# Antibody mutations at the surface of a stress-response A/B barrel protein

The surface this antibody Fv covers is a helical stretch and a neighbouring strand, with nonpolar side chains set among charged ones. It belongs to a stress-response A/B barrel domain-containing protein from Microbotryomycetes.

Target sequence: MVVHHIVLFKLKPELTQEQRDTFLPICQEGLAKVPYGTSDAMGPPIYDAKAAGYEYGLYRQLKDIEEFQAYRACPEHMSLITGIVAERVAEMVSFQIEA

Starting antibody: VH: QVQLVQSGAEVKKPGSSVKVSCKASGGTLSVFLVNWVRQAPGQGLEWMGGITPIERSINYAQKFQGRVTITADKSTSTAYMELSSLRSEDTAVYYCARILQGAPEPDDDDFVWGQGTTVTVSS VL: QSVLTQPPSASGTPGQRVTISCSGSSSSSRRSYINWYQQLPGTAPKLLIYDNKRQFSGVPDRFSGSKSGTSASLAISGLQSEDEADYYCAALDIFTEKEVFGGGIKLTVL

The predicted pose of the binder on its target:
């Protein structure tokens, strides 16, 4: 079954405007290098008022649980986690469904 | 190089609480799983719980549910484990560990143990 | 109840190959990974093997791990006197992030 992977981000409040403005394009560039998953979408919420303070969402499809595990463990994904996520994200939620 | 520095040894009375700190030096805790593991004298390792601070993901071993509280302070890169209603059986060395789950080639920065904190519970 | 079972002790002589086992329902899941730790007296545990079979940085090639069904194994080839220690398996469920340790095994080098 396909894994639908969803992540929501709150950025650190102390970031400069440049750091806030570049978060999306840097993540998109890094995700494009990840060799697992398809159907990427990343961007701000349409409905700010109901987004509970989350500023960006990420969606990615993995063909099954095994590909999701490979996605999580690959160097390209790990570089995003230990890099821009650790540097700029205050809080995140990771959520997956199989369908 | 990342090091985890834990708070010093404590002697406690039954019924009280202890709060052990675990501070990352040379790195952060935010994206890492921070586990708490204890070892009673002459006994094996026992997982108590863990936290991934950036996700506010906190999990406890069922044995300690209701007595243990694990937290993290992002501004000081410090995790805490508080164990309440102490008993003599809680006498142990308490360790924290910082783990980057899924690292393809983990090294000393990805899997780091603290030095341990001895907690003695005596009447 | 998740339990990992290890024999309480094992022994070998220098140069031999020894195999230390670890079994239980926690070791069988596709979402659980087995780590192996070495603990010398009076020290914190040290990671030897992660993710069932991957050697941790700086660990000699003579340490190897494997997992099959409900069992996991740590093999030590070319046994040396400094390998005398306690060895623990641990199963980490990568989805719940819950962990369980085996009871540990004392390896004696004769």
């Amino acid at each position: 079954m396909v894994v639908h992977h969803i992540v929501l981000f709150k950025l650190k409040p102390e970031l400069t405007q440049e750091q806030r403005d570049t978060f999306l394009p840097i993540c998109q560039e890094g995700l494009a290098k990840v060799p697992y998953g398809t159907s990427d979408a990343m961007g701000p919420p349409i409905y700010d008022a109901k987004a509970a303070g989350y500023e960006y969402g990420l969606y990615r499809q993995l063909k099954d649980i095994e590909e999701f595990q490979a996605y999580r463990a690959c160097p390209e994904h790990m570089s995003l986690i230990t890099g821009i996520v650790a540097e700029r994200v205050a809080e995140m939620v990771s959520f997956q469904i199989e369908a | 190089q990342v090091q985890l520095v834990q708070s010093g040894a404590e002697v406690k009375k039954p019924g009280s609480s202890v709060k052990v700190s675990c501070k990352a030096s040379g790195g952060t805790l935010s994206v890492f799983l921070v586990n708490w593991v204890r070892q009673a004298p002459g006994q094996g390792l026992e997982w108590m719980g863990g936290i991934t601070p950036i996700e506010r993901s906190i999990n406890y071993a069922q044995k300690f549910q209701g007595r243990v509280t694990i937290t993290a302070d992002k501004s000081t890169s410090t995790a805490y484990m508080e164990l309440s209603s102490l008993r003599s059986e809680d006498t142990a060395v308490y360790y924290c560990a910082r783990i980057l789950q899924g690292a393809p080639e983990p090294d000393d920065d990805d899997f780091v143990w603290g030095q341990g904190t001895t907690v003695t519970v005596s009447s | 109840q998740s339990v990992l079972t290890q024999p309480p002790s094992a022994s070998g002589t220098p140069g031999q190959r020894v195999t230390i086992s670890c079994s239980g329902s926690s070791s069988s899941s596709r979402r659980s990974y087995i780590n192996w730790y070495q603990q010398l007296p009076g020290t914190a545990p040290k990671l030897l093997i992660y993710d069932n079979k991957r050697q941790f940085s700086g660990v000699p090639d003579r340490f190897s791990g494997s997992k099959s069904g409900t069992s996991a194994s740590l093999a030590i080839s070319g046994l040396q006197s400094e390998d005398e220690a306690d060895y623990y398996c641990a199963a980490l469920d990568i989805f719940t992030e819950k962990e369980v340790f085996g009871g540990g095994i004392k390896l004696t080098v004769l």

Every structure and binding effect described here is predicted by computation, not measured. H: and L: mark the antibody's heavy and light chains, target residues have no prefix, and numbering runs sequentially along each chain. Each mutant is made from, and compared with, the template, meaning the best design so far.

## 1. L:R31T

L:Arg31 in CDR-L1 only grazes Gln69. What does L:R31T do?

Prediction: The modelled interface is about as good as before, and the template stays. Threonine also brushes Gln69, suggesting that the arginine's length and charge contribute little.

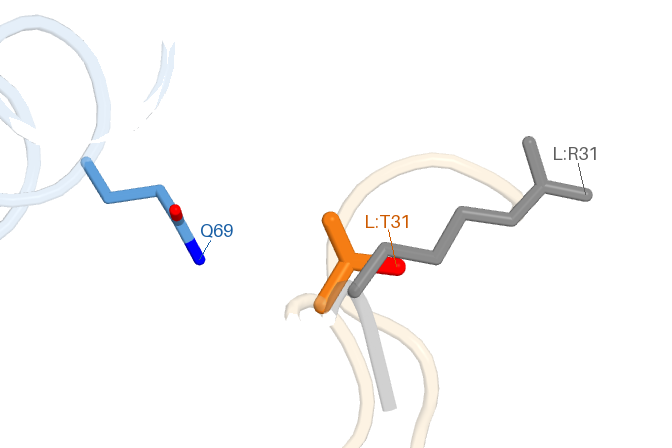
L:R31T near Gln69, with the old side chain gray, the new one orange and target residues blue. Here and below, any dashes link polar atoms that lie close in one sampled model; the description keeps to bonds found in a majority of the models.

## 2. H:I54W

H:Ile54 in CDR-H2 rests against Val89, Glu91 and Met92, and its backbone hydrogen-bonds to that of Met92. How does H:I54W fare?

Prediction: It is predicted to impair binding severely and is dropped. The antibody can no longer be placed reliably on the target. The bulky indole may not fit where the backbones come so close.

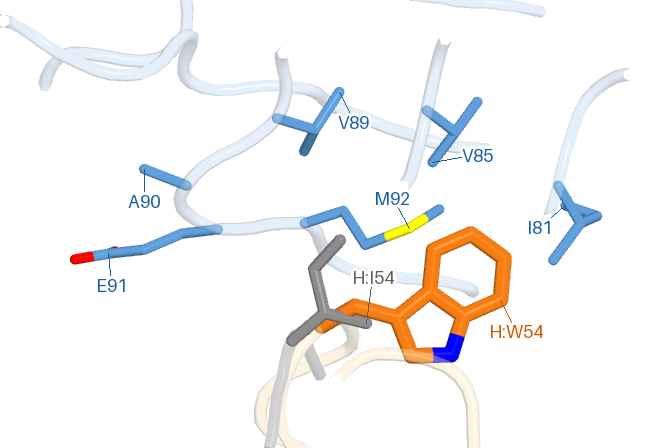
H:I54W with Val89, Glu91 and Met92.

## 3. H:V31W/H:P104I

H:Val31 in CDR-H1 contacts Ile81 and Ala86, while H:Pro104 in CDR-H3 lies against Pro75. What follows from H:V31W/H:P104I?

Prediction: Predicted affinity is far lower, so the template is unchanged. No dependable binding geometry emerges. Tryptophan could crowd the helix, or losing proline could reshape the loop, but the two effects cannot be separated.

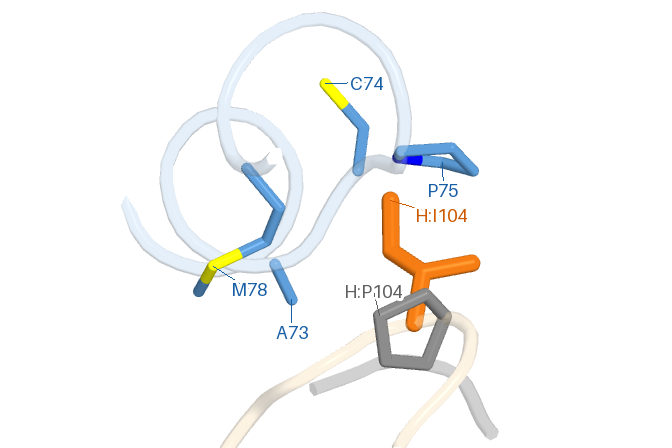
H:P104I laid onto the template's pose, near Ala73, Pro75 and Met78.

## 4. H:I54F

What happens when H:I54F replaces the isoleucine that meets Val89, Glu91 and Met92?

Prediction: The modelled interface deteriorates sharply, and isoleucine is retained. The antibody's placement is again uncertain. Like tryptophan, phenylalanine has a flat ring, which may be the wrong shape for a space that suits a branched aliphatic side chain.

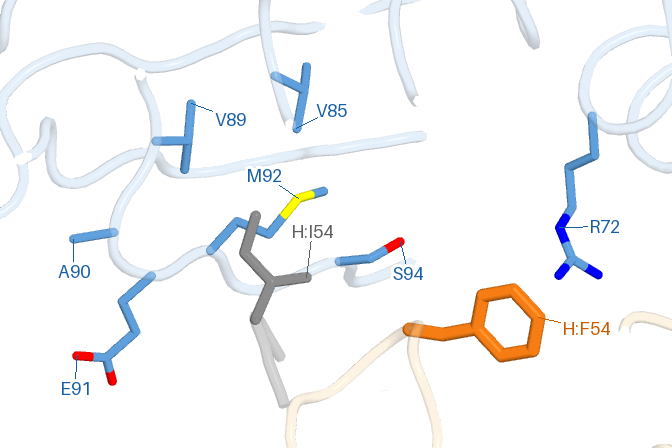
H:I54F laid onto the template's pose, near Val89, Glu91 and Met92.

## 5. H:G102K

H:Gly102 in CDR-H3 makes only faint contact with Ala73 and Met78. What is the effect of H:G102K?

Prediction: Predicted affinity is much lower, and the mutation is set aside. The complex is too uncertain to show contacts, though lysine's positive charge may be unwelcome near Arg72 and the nonpolar Met78.

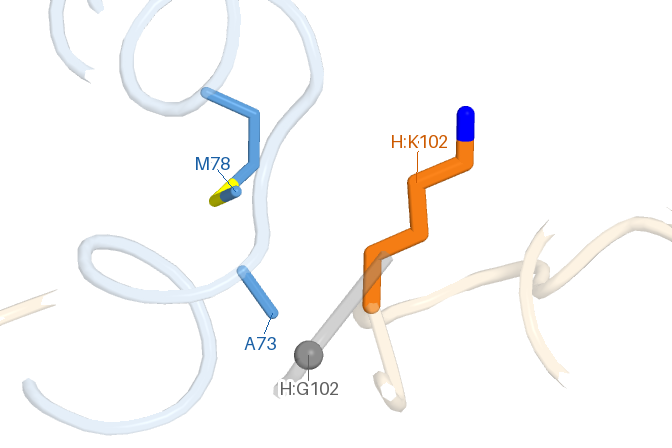
H:G102K beside Ala73 and Met78.

## 6. H:G102Y

What does H:G102Y do in place of the same glycine, just within reach of Ala73 and Met78?

Prediction: It is predicted to improve binding, and this mutant becomes the template. H:Tyr102 lies against Arg72 and Ala73, and H:Pro104 gains contact with Met78. There appears to be room for a large side chain, with an uncharged ring suiting the arginine's surroundings better than lysine does.

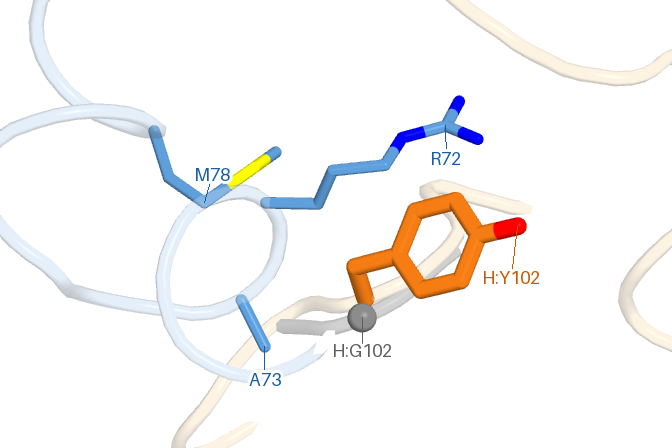
H:G102Y with Arg72, Ala73 and Met78.

## 7. L:S32Y/L:L92I

Neither L:Ser32 in CDR-L1 nor L:Leu92 in CDR-L3 touches the target consistently. How does L:S32Y/L:L92I compare?

Prediction: Predicted affinity is higher, and both mutations enter the template. Neither new residue makes a lasting target contact, and L:Ile94 loses its contact with Gln69. The contacts do not explain the gain, and neither mutation can be credited alone.

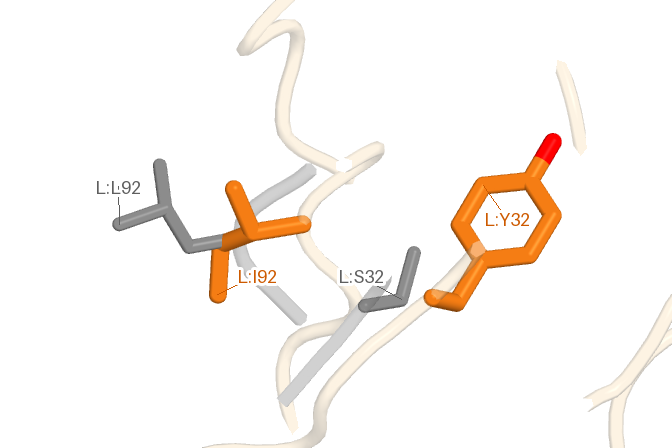
L:S32Y/L:L92I, with no target residue close enough to draw.

## 8. H:E55R/L:E97D

H:Glu55 in CDR-H2 leans on Met92, and L:Glu97 in CDR-L3 skims Arg72. What comes of H:E55R/L:E97D?

Prediction: The pair is predicted to impair binding greatly and is not kept. No trustworthy arrangement of the complex results. Reversing a charge beside the target's strand is the more drastic change, but this mutant alone cannot assign the cause.

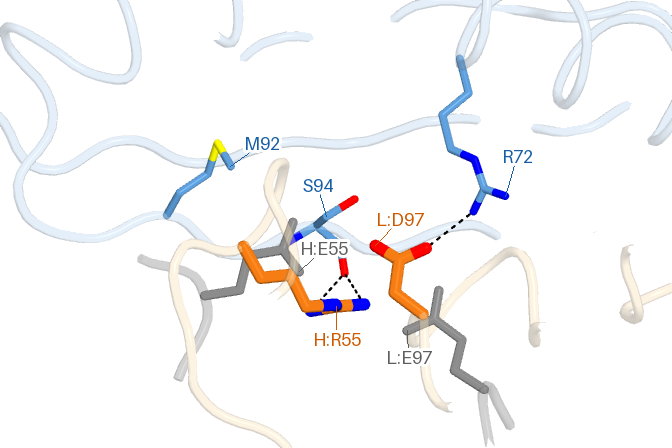
H:E55R/L:E97D with Arg72, Met92 and Ser94.

## 9. H:A103G

H:Ala103 in CDR-H3 lightly touches Met78. What happens when H:A103G removes its methyl group?

Prediction: The modelled interface deteriorates, so alanine stays. Glycine makes only glancing contact with Ala73 and Met78. Its extra backbone freedom may make the loop harder to hold in shape.

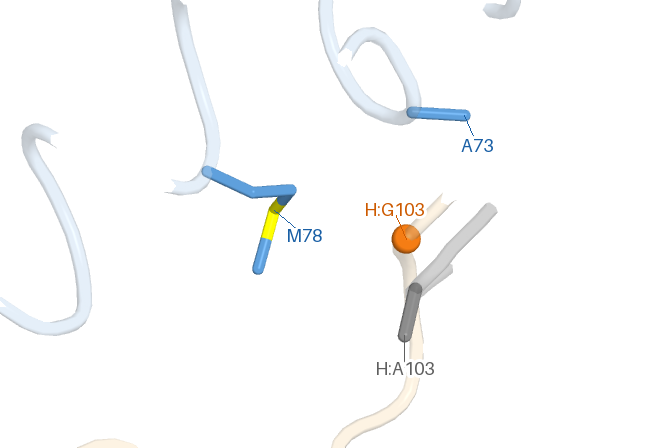
H:A103G near Ala73 and Met78.

## 10. L:F95L

L:Phe95 in CDR-L3 sits against Ile65. What does L:F95L change?

Prediction: Predicted affinity is about the same, and the template keeps phenylalanine. Leucine has no persistent target contact, which suggests that touching Ile65 matters little.

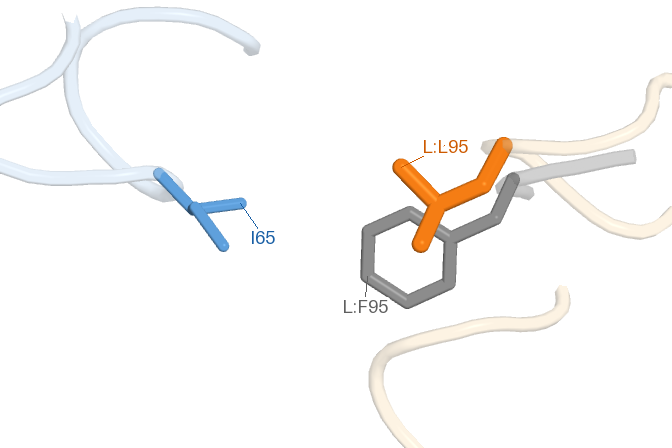
L:F95L near Ile65.

## 11. H:P104E

H:Pro104 now contacts both Pro75 and Met78. How does H:P104E fare?

Prediction: The modelled interface improves, giving a new template. H:Glu104 rests against Ala73, and their backbones form a hydrogen bond. H:Ala103 settles onto Met78, while H:Tyr102 loses its packing with Ala73 and L:Phe95 leaves Ile65. Replacing proline frees the backbone and restores an amide hydrogen, so the gain may owe more to loop geometry than to charge.

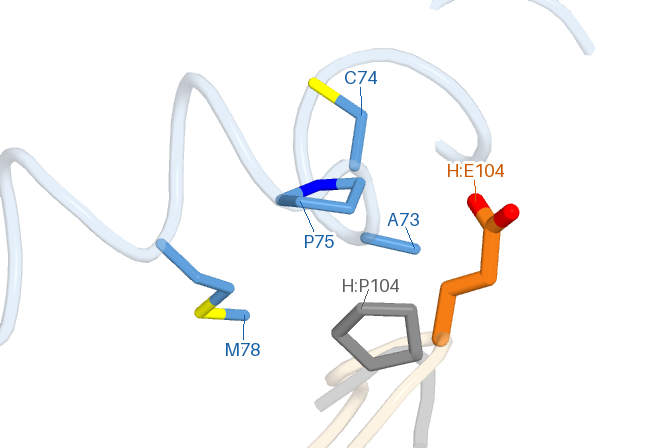
H:P104E with Ala73, Cys74, Pro75 and Met78.

## 12. H:I54Y/H:E104F

H:Ile54 meets Val89, Glu91 and Met92, H:Glu104 meets Ala73, and each makes a backbone hydrogen bond. What results from H:I54Y/H:E104F?

Prediction: Predicted affinity is far lower, and the template stands. The antibody has no well-defined position on the target. Earlier aromatic replacements of H:Ile54 make tyrosine a plausible cause, although H:E104F may also contribute.

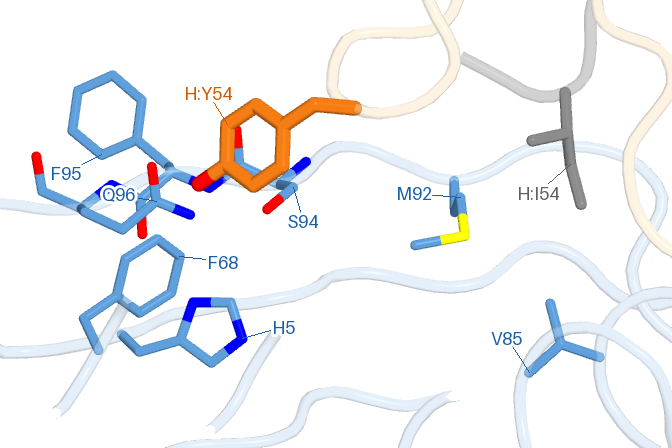
H:I54Y laid onto the template's pose, near Phe68, Val85, Met92 and Ser94.

## 13. L:R30K

In the current template, L:Arg30 in CDR-L1 forms a salt bridge with Glu66. What is the effect of L:R30K?

Prediction: Binding is predicted to be essentially unchanged, and arginine remains. Lysine makes the same salt bridge, so either positive side chain seems to serve.

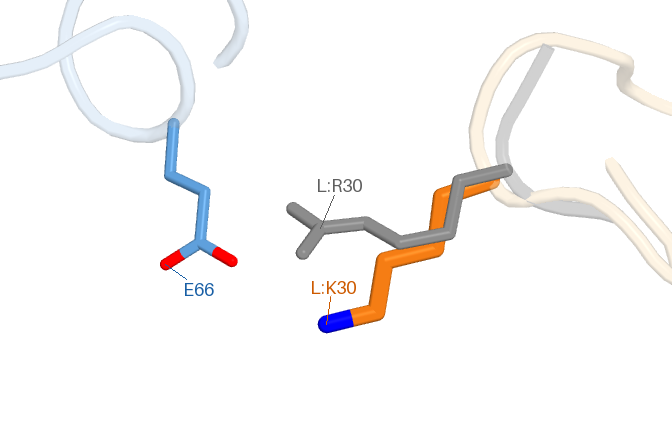
L:R30K beside Glu66.

## 14. H:R56Y/H:L100Q

H:Arg56 in CDR-H2 lies against Glu91 and forms a salt bridge with it, while H:Leu100 in CDR-H3 contacts Met78 and Thr82. What does H:R56Y/H:L100Q do?

Prediction: The modelled interface deteriorates greatly, and neither mutation is kept. Tyrosine still touches Glu91, with a hydrogen bond in place of the salt bridge. Glutamine retains Met78 but loses Thr82. The missing charge pair, a polar amide on a largely nonpolar patch, or both could be responsible.

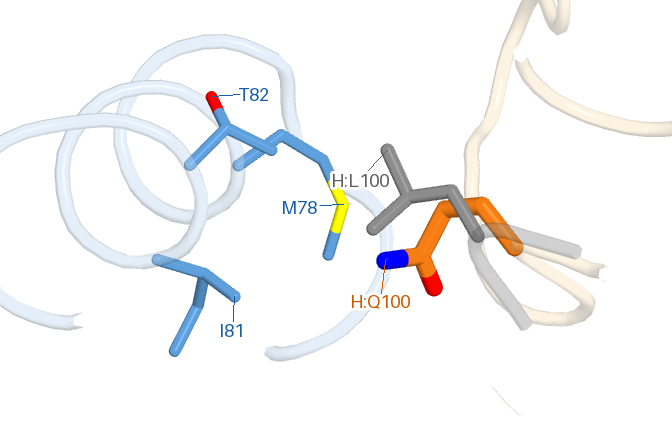
H:L100Q with Met78, Ile81 and Thr82.

## 15. L:R30K/L:E97D

L:Arg30 pairs with Glu66, and L:Glu97 now has no regular contact with the target. How does L:R30K/L:E97D compare?

Prediction: Predicted affinity stays about level, and the template is retained. Lysine preserves the salt bridge, and aspartate makes no lasting contact. L:Ile94 regains Gln69 and L:Phe95 regains Ile65, without evident benefit. Tolerance of L:E97D here points to H:E55R as the likelier problem in mutant 8, though the templates differ.

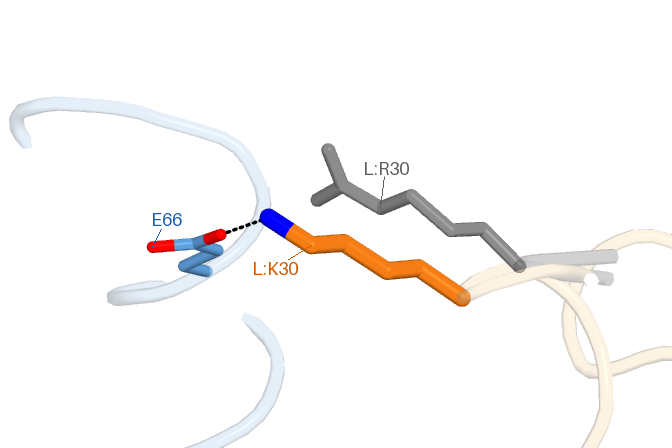
L:R30K in the double mutant, beside Glu66.

## Which design is best overall?

Mutant 11 is the best, carrying H:G102Y/H:P104E/L:S32Y/L:L92I. Its predicted affinity is far higher than the starting antibody's, and its interface is modelled with confidence.

Final antibody: VH: QVQLVQSGAEVKKPGSSVKVSCKASGGTLSVFLVNWVRQAPGQGLEWMGGITPIERSINYAQKFQGRVTITADKSTSTAYMELSSLRSEDTAVYYCARILQYAEEPDDDDFVWGQGTTVTVSS VL: QSVLTQPPSASGTPGQRVTISCSGSSSSSRRYYINWYQQLPGTAPKLLIYDNKRQFSGVPDRFSGSKSGTSASLAISGLQSEDEADYYCAAIDIFTEKEVFGGGIKLTVL

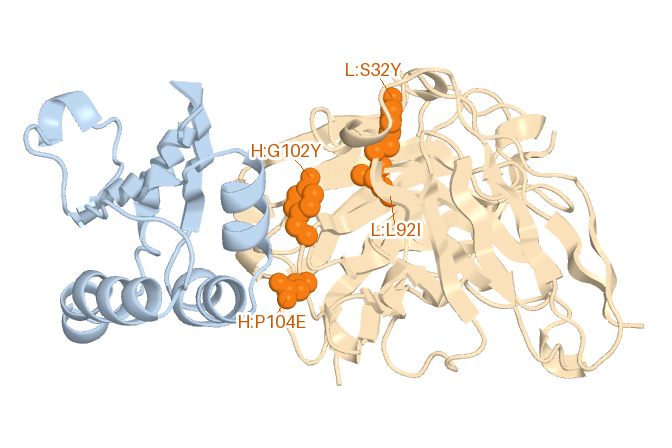
The final complex, with the target pale blue, the antibody pale orange and side chains that differ from the start as orange spheres.

## What does this target want from a binder?

Along the target's strand, the predictions favor branched, aliphatic H:Ile54, with its backbone bonded to Met92, and positive H:Arg56 opposite Glu91. Framework residue H:Lys74 adds a hydrogen bond to the backbone of Ala90.

On the helical surface, the favored design has nonpolar H:Val31 against Ile81 and Ala86, and H:Leu100 against Met78 and Thr82. CDR-H3 fares best with an uncharged ring at H:102 beside Arg72, alanine at H:103 on Met78, and a residue at H:104, here glutamate, whose backbone can bond to Ala73.

The light chain appears more tolerant. Arginine or lysine at L:30 pairs with Glu66, and contacts with Ile65 and Gln69 seem dispensable. L:Tyr32 and L:Ile92 are favored together, for reasons that remain unclear.

The predictions argue against aromatic rings at H:54, lysine at H:102 and glycine at H:103. On the weaker evidence of paired mutations, they also discourage a charge reversal at H:55, tryptophan at H:31 combined with isoleucine at H:104, and giving up the Glu91 salt bridge while making H:100 polar.